Tuning a helical minibinder against sigma-70

The target is RNA polymerase subunit sigma-70 from Bacteroidota, or possibly one domain of it.

Target sequence: MQRENHSKTSDEELIRLIVHENKTSLFELLYRRYFNKVMDKCYSFIKDKQQAEDFANDILTRAYEKLPGFKGNSSFSSWLYSITYNYSIDYLRLKKKLHYPNWNKQNEIPDIIDESETDLEDFKYENLLAILEIIHPEEKALLLMKYQDNLSGKLIAETLRITEDAVKMRLKRARTRVIYLYKKTHPKD

Starting design: SLAAKVRAIRRAKREYEARHPGASSDEVHEHLWQALKRIVEEEGMGMTEREKGILFAVIMFLISLLE

Co-folded model of the target and the binder:
């Protein structure tokens, strides 16, 4: 007799049933909940629909294999998205599609974007989206992990294998770069 | 409007910080993310989940600049 009423069961309770009660067929429910979300995130980086679908399948397979090691220190969605971001960035590194701007660190983009420049009417949604597509993919991933997917600084640090202080510094640099590029490509007058 | 959403979340930030003066930046961020989730759910009719997610990212990004 199948249990058809698990559609409302939390991710965390499904994981408990899968891992501790060996109800492994219940992973199909997690797969269905997350497949399109994972695929959409992959597509954000690789821009190929078929490849994004293939990646989503591989990522969810890896998540299933790693599930016994999931400690519950974060939500399942946050944990799954961390795997997704790592997979996508590792792919881009392997294909050498990551562009490291050859910019001199002495000419580094200034940190002095201050609050006097905070007229909200200066920022257009479509222009910000365009800037996210021209920054380094690792910076894009960092901004999306923090601001789209609400991953904690601790989880981001674990995912990237850096310190939490380094996450804060890299987030600050990524924000500054987006604003610098925005004002450079969309001057007010 | 984007500006209206940003202003609403900035107001929520100030109110939360007044009630919780010892809150960490992560605790404040979580509170704002939940407040924004409510706003987007109310106004997100006709948007895909991907579009909603990017709207979250844009608004939270702009709030981080205005600190």
């Amino acid at each position: 007799m199948q249990r058809e009423n698990h559609s409302k069961t939390s991710d965390e309770e499904l994981i408990r049933l899968i891992v501790h009660e060996n109800k492994t067929s219940l992973f199909e429910l997690l797969y269905r909940r997350y497949f399109n979300k994972v695929m959409d995130k992959c597509y954000s980086f690789i821009k190929d629909k078929q490849q994004a679908e293939d990646f989503a399948n591989d990522i969810l397979t890896r998540a299933y294999e790693k599930l016994p090691g999931f400690k519950g220190n974060s939500s399942f969605s946050s944990w799954l998205y961390s795997i997704t971001y790592n997979y996508s960035i590792d792919y881009l590194r392997l294909k050498k599609k990551l562009h490291y701007p050859n910019w001199n660190k002495q000419n580094e983009i200034p940190d002095i974007i201050d609050e006097s420049e905070t007229d909200l009417e200066d920022f257009k949604y479509e222009n910000l989206l365009a800037i996210l597509e021209i920054i380094h993919p690792e910076e894009k991933a960092l901004l999306l992990m923090k601001y789209q997917d609400n991953l904690s600084g601790k989880l981001i640090a674990e995912t990237l294998r850096i310190t939490e202080d380094a996450v804060k510094m890299r987030l600050k640099r990524a924000r500054t770069r987006v604003i610098y590029l925005y004002k450079k490509t969309h001057p007010k007058d | 409007s984007l500006a209206a959403k940003v202003r609403a979340i900035r107001r929520a930030k100030r109110e939360y910080e007044a009630r919780h003066p010892g809150a960490s930046s992560d605790e404040v961020h979580e509170h704002l993310w939940q407040a924004l989730k409510r706003i987007v759910e109310e106004e997100g009719m006709g948007m895909t989940e991907r579009e909603k997610g990017i709207l979250f990212a844009v608004i939270m990004f702009l709030i981080s600049l205005l600190e």

The starting design is a 67-residue minibinder that rests mainly on its third helix, which lies against the target's Tyr125, Leu128, Tyr147 and Ile179. Its first helix touches the target's Leu120, and its second reaches Asn150. All structures and changes in binding here are computed, and none is confirmed by measurement. Each trial mutates the best binder so far, called the working design. Residues numbered above 67 belong to the target, and lower numbers to the binder unless marked otherwise.

The first trial combines E30I, F61K and L66M. Glu30 hydrogen-bonds to Asn150, Phe61 nestles among Tyr147, Arg175, Val178 and Ile179, and Leu66 touches Leu120. The prediction is a much worse binder, with no reliable placement on the target. Putting a charged lysine in the ring's largely greasy site is a plausible cause, though three changes share the blame.

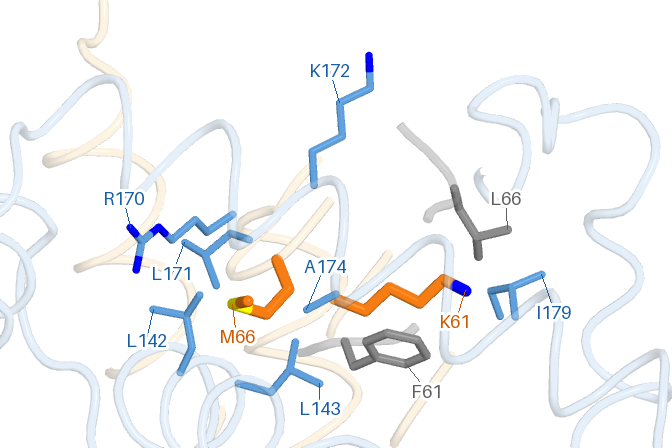
F61K and L66M laid onto the earlier pose near the target's Leu143, Ala174 and Ile179, with old side chains gray, new ones orange and target residues blue. These views use one predicted model apiece and draw its polar contacts as dashes; the discussion ignores those that don't recur across predictions.

Next come E30K, G53R and A57D. Glu30 bonds to Asn150, Gly53 grazes Gln148, and Ala57 sits against Tyr147 and Gln148. Predicted affinity is far lower than the working design's, and no convincing complex forms. Two small residues facing the target become larger and charged, so crowding may be responsible.

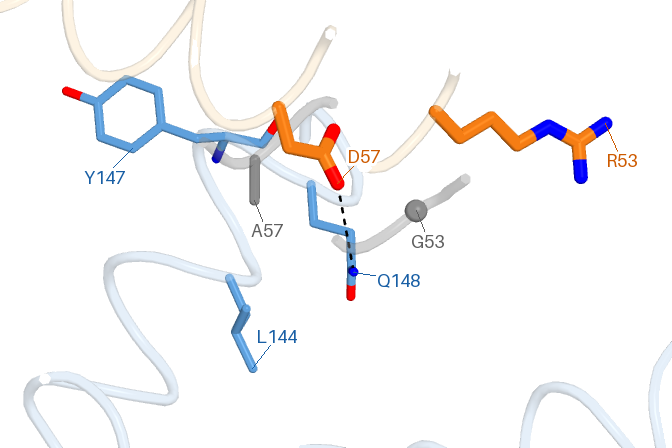
A57D and G53R with the target's Leu144, Tyr147 and Gln148.

Trial 3 makes L55R, F56Y and L65I on the third helix. Leu55 only brushes Tyr125, Phe56 skims Tyr147 and Gln148, and Leu65 rests on Phe123 and Ile179. Binding is expected to increase greatly, and this becomes the working design. Arg55 now lies against Tyr125, Ile65 adds Thr118 and Arg175 to its partners, and Tyr56 stays peripheral. Leu2 also reaches Phe123, while the Glu30 hydrogen bond and Ile54's contact with Tyr125 disappear. Broader packing probably helps, but no mutation can be credited alone.

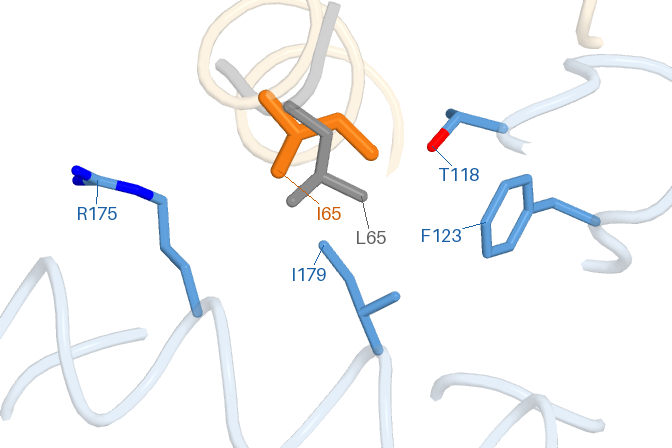
L65I with the target's Thr118, Phe123, Arg175 and Ile179.

Trial 4 tries V6I, V58R and M60F. Val6 touches Leu120, Val58 sits on Tyr125 and Leu128, and Met60 leans on Tyr147. The computed affinity drops sharply, and the binder's position becomes uncertain. A long, charged arginine seems a poor substitute for a compact valine on that hydrophobic surface.

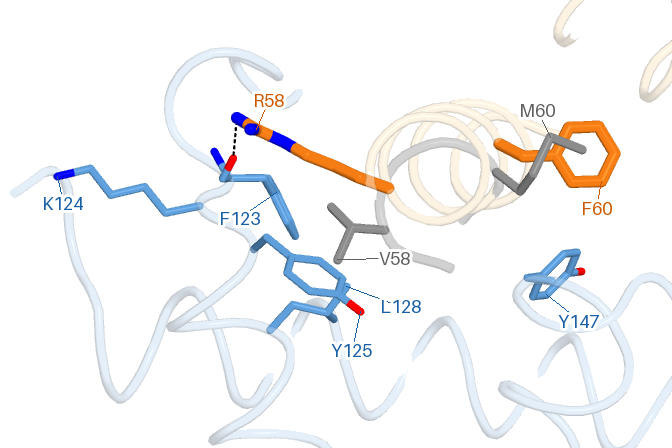
V58R and M60F with the target's Tyr125, Leu128 and Tyr147.

G53S stands alone, adding a small polar side chain where glycine scarcely meets Gln148. The result is a worse binder, by prediction. Ser53 packs against Gln148 and hydrogen-bonds to it, and Phe61 picks up Leu143, so the contacts do not explain the decline. A new hydrogen bond need not pay for the water it displaces.

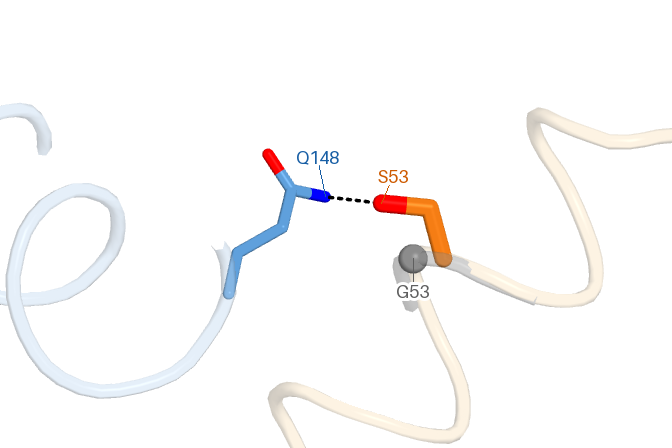
G53S beside the target's Gln148.

Trial 6 brings A3M, F61V and L62K. Ala3 touches Leu120, Phe61 fills its site between Tyr147 and Ile179, and Leu62 covers Leu120 and Phe123. Affinity seems far lower in the model, which finds no dependable pose. Shrinking the ring and charging its neighbour could each undo hydrophobic packing.

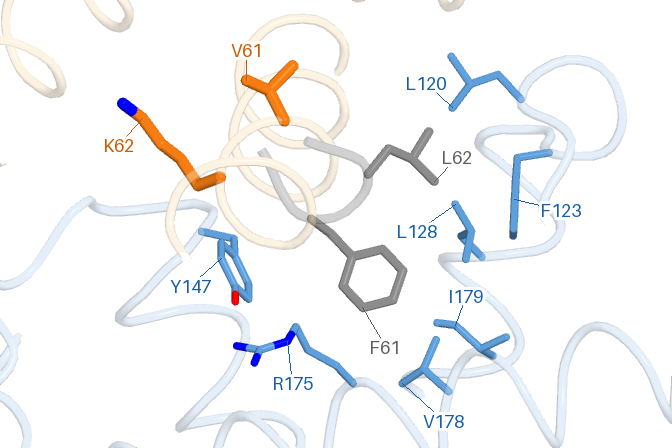
F61V and L62K laid onto the earlier pose, with the target's Leu120, Phe123, Tyr147 and Ile179.

Trial 7 makes R7K, E49P and R50V. Arg7 forms a salt bridge with Glu121, Glu49 has no lasting partner, and Arg50 lies against the target's Asp40. Binding is expected to decrease steeply. Lys7 keeps the bridge and adds Leu120, Pro49 meets the target's Asp40, and Val50 touches the target's Asp40, Tyr43 and Ser44. However, Trp33 loses Tyr147 and Asn150, and Phe61 loses Ile179. The gains at one end of the third helix may come at the expense of seating elsewhere.

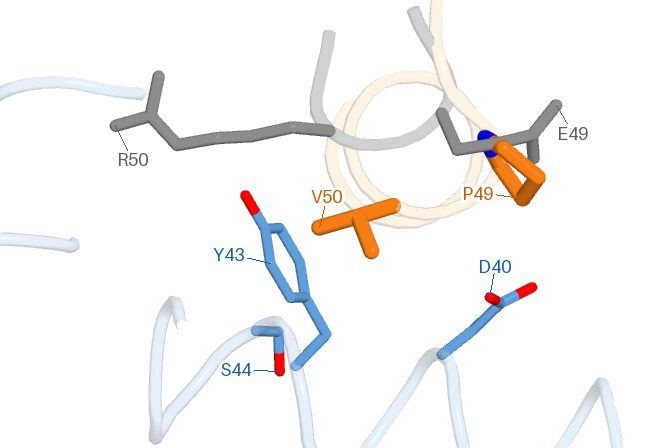
R50V and E49P with the target's Asp40, Tyr43 and Ser44, the old binder laid onto the new pose.

R7L, Y56F and L62R follow. Arg7 pairs with Glu121, Tyr56 lightly touches Tyr147 and Gln148, and Leu62 rests on Leu120 and Phe123. The prediction points strongly down, without a credible bound structure. Leucine cannot keep the salt bridge, and position 62 again receives a charge, so either could matter.

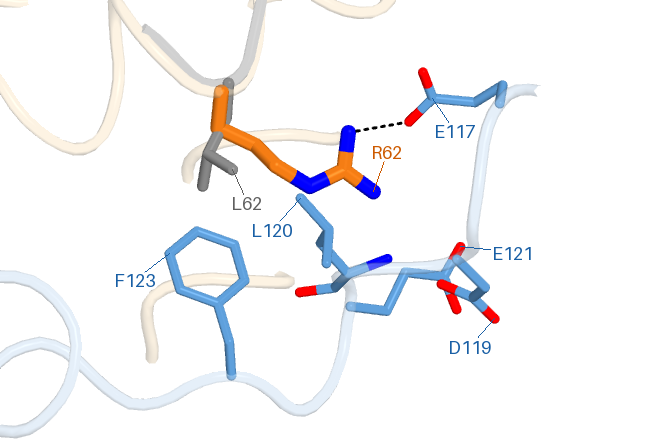
L62R with the target's Leu120, Glu121 and Phe123.

Trial 9 combines R55F, L62F and S64A. Arg55 lies on Tyr125, Leu62 on Leu120 and Phe123, and Ser64 hydrogen-bonds to Tyr147. This gives a much weaker predicted binder that cannot be placed with confidence. Phenylalanine keeps position 62 hydrophobic, so shape may matter there as well as charge, although losing the serine's hydroxyl is another candidate.

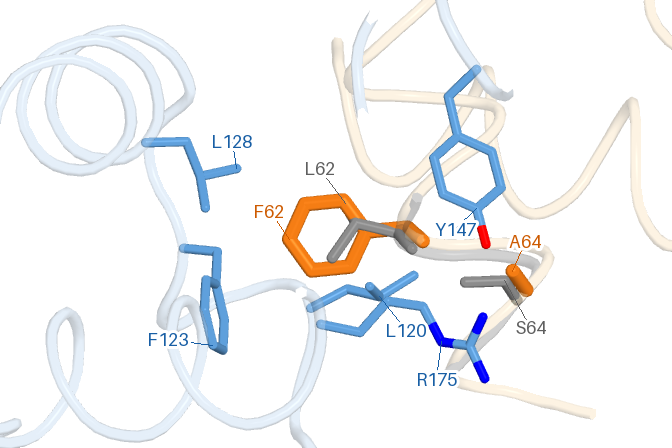
L62F and S64A with the target's Leu120, Phe123, Leu128 and Tyr147.

I54L moves the branch point of a side chain that sits on Leu129. Modelled affinity is higher, and the mutation joins the working design. Leu54 still touches Leu129, while Phe61 loses Ile179 and Arg50 approaches the target's like-charged Lys47. None of that explains the gain. Leucine may fit more comfortably, and it generally favors helices more than isoleucine does.

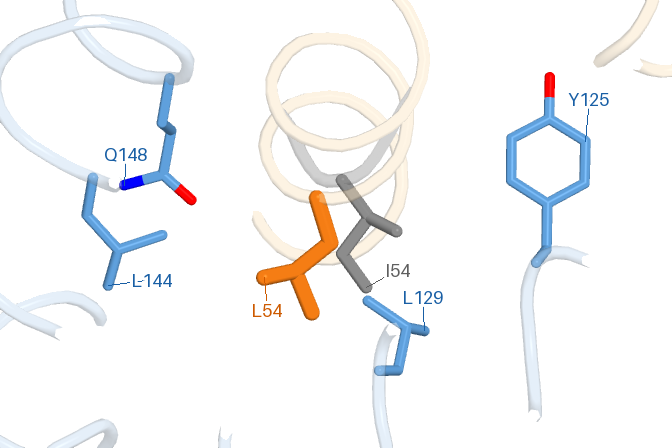
I54L with the target's Tyr125, Leu129, Leu144 and Gln148.

Trial 11 makes E43A, R50L and V58Y. The binder's Glu43 grazes Tyr125, Arg50 touches the target's Asp40 near its Lys47, and Val58 contacts Tyr125 and Leu128. Binding is expected to fall a long way, and the pose is unresolved. Removing the like-charge pairing does not rescue the combination. Tyrosine, like arginine earlier, may be too large for position 58.

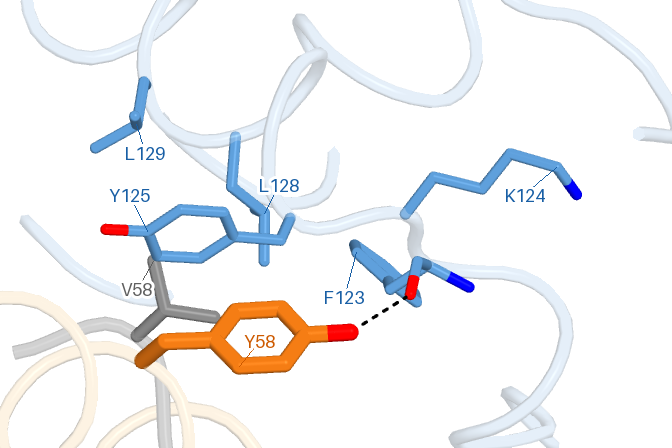
V58Y with the target's Phe123, Tyr125, Leu128 and Leu129.

Then come R7L, L54H and M60D. Arg7 touches Leu120 and pairs with Glu121, Leu54 meets Leu129, and Met60 meets Tyr147. Computed binding is far weaker. All three replacements keep those packing partners, and Phe61 even gains Leu143 and Ile179, but the salt bridge and Trp33's hydrogen bond to Asn150 are gone. Histidine and aspartate also put polar groups against hydrophobic surfaces, which probably makes the same contacts worth less.

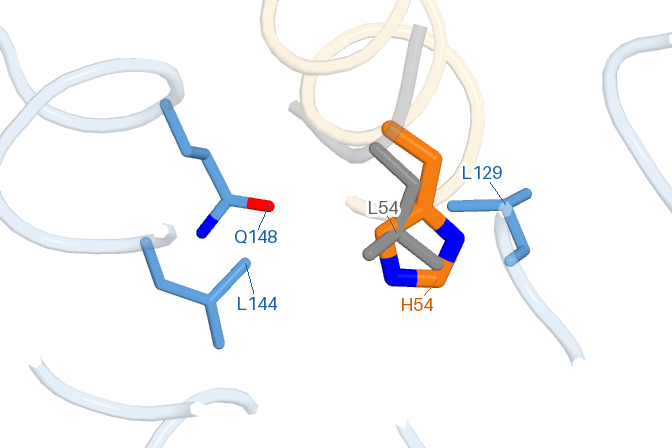
L54H with the target's Leu129, Leu144 and Gln148.

L2V shortens a first-helix residue that spans Phe123, Lys124 and Tyr125. Essentially no change in binding is predicted, so the working design keeps leucine. Val2 retains only Tyr125, while Phe61 regains Ile179. Either these shifts offset each other or Leu2's extra reach contributes little.

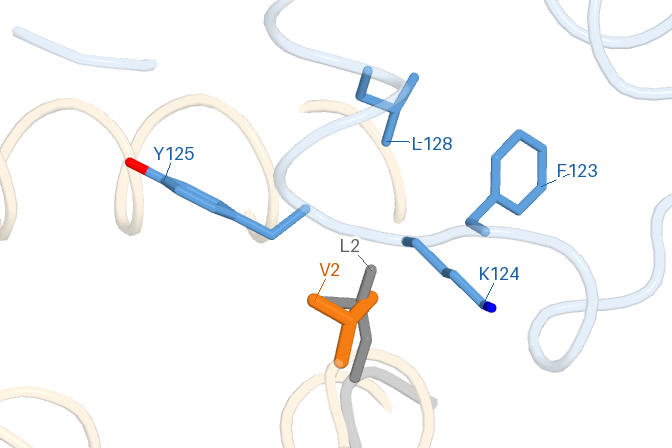
L2V with the target's Phe123, Lys124 and Tyr125.

Trial 14 introduces A8R, R55F and I65F. Ala8 has no steady target contact, Arg55 lies on Tyr125, and Ile65 touches Phe123, Arg175 and Ile179. Affinity comes out higher in the prediction, and all three are carried forward. Arg8 remains off the interface. Phe55 packs against Tyr125 and adds a backbone hydrogen bond with it, while Phe65 keeps Arg175 and Ile179. Hydrogen bonding to Asn150 passes from His29 and Trp33 to Ser25 and Asp26, and Trp33 leaves Tyr147. The new rings may supply better packing, though their effects cannot be separated. R55F also appeared in trial 9, which suggests its companions caused that loss.

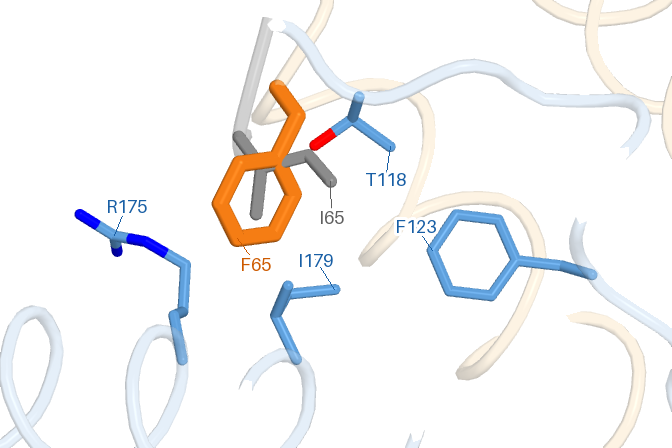
I65F with the target's Thr118, Phe123, Arg175 and Ile179.

Trial 15 tests D26A, M60I and F61Y. Asp26 bonds to Asn150, Met60 rests on Tyr147, and Phe61 is surrounded by Leu143, Tyr147, Arg175, Val178 and Ile179. Binding is expected to decrease heavily, with no trustworthy pose. Even an added hydroxyl may be unwelcome in Phe61's pocket, but the lost hydrogen bond and the branched isoleucine could also contribute.

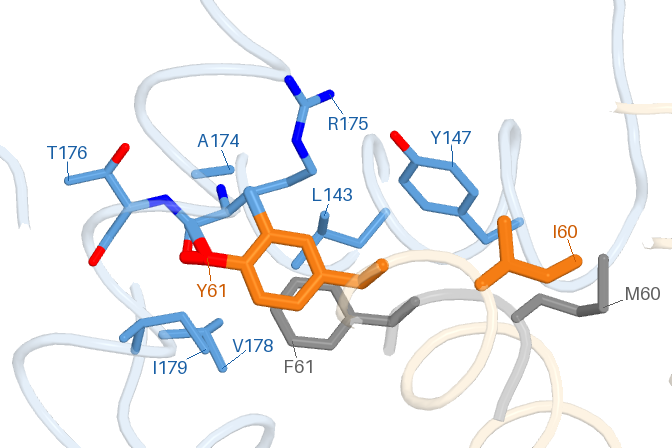
F61Y and M60I with the target's Leu143, Tyr147, Arg175, Val178 and Ile179.

D26S, L62K and F65L come next. Asp26 bonds to Asn150, Leu62 contacts Leu120, Phe123 and Leu128, and Phe65 lies on Arg175 and Ile179. Predicted affinity plunges, and the binder finds no settled position. The starting design accommodated leucine at 65, so lysine amid the hydrophobic partners of position 62 is the likelier suspect.

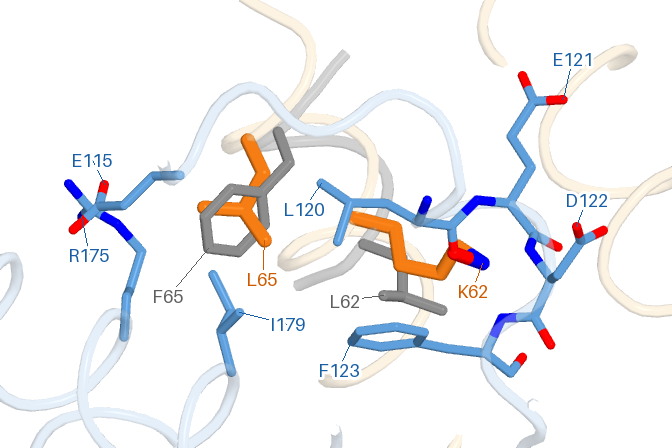
L62K and F65L with the target's Leu120, Phe123, Arg175 and Ile179.

Trial 17 combines A3N, H29Y and L62Y. Ala3 sits against Leu120 and Glu121, His29 against Asn150, and Leu62 against Leu120, Phe123 and Leu128. The model gives a far worse binder with no clear docking position. Every replacement is larger, and the result fits the idea that position 62 lacks room for a ring.

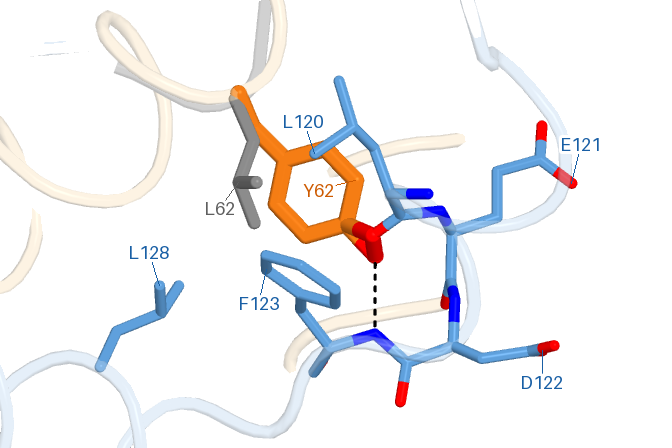
L62Y with the target's Leu120, Phe123 and Leu128.

The best design overall is the one from trial 14. It carries A8R, I54L, L55F, F56Y and L65F relative to the start, has a confidently modelled interface, and is predicted to bind far better.

Final design: SLAAKVRRIRRAKREYEARHPGASSDEVHEHLWQALKRIVEEEGMGMTEREKGLFYAVIMFLISFLE

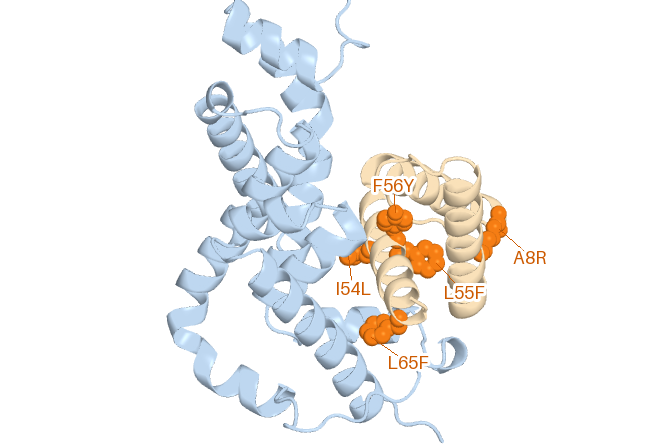
The final complex, with the target pale blue, the binder pale orange and side chains that differ from the start as orange spheres.

For this target, the predictions favor a largely hydrophobic third helix. It has phenylalanine at 61 among Leu143, Tyr147, Val178 and Ile179, leucine at 62 on Leu120, Phe123 and Leu128, compact valine at 58, and methionine at 60 on Tyr147. Every variant that changes one of these fares much worse, though always alongside other mutations. The isolated evidence favors leucine over isoleucine at 54 and glycine over serine at 53, while position 2 accepts leucine or valine. Phenylalanines at 55 and 65 suit Tyr125 and the Arg175 and Ile179 patch, as part of a combination.

Around that core, the favored design keeps small alanines at 3 and 57, Arg7 paired with Glu121, and polar residues at 25 and 26 facing Asn150. The predictions argue against charges in the hydrophobic patch, extra bulk at 58 or 62, and choosing a mutation just because it adds contacts.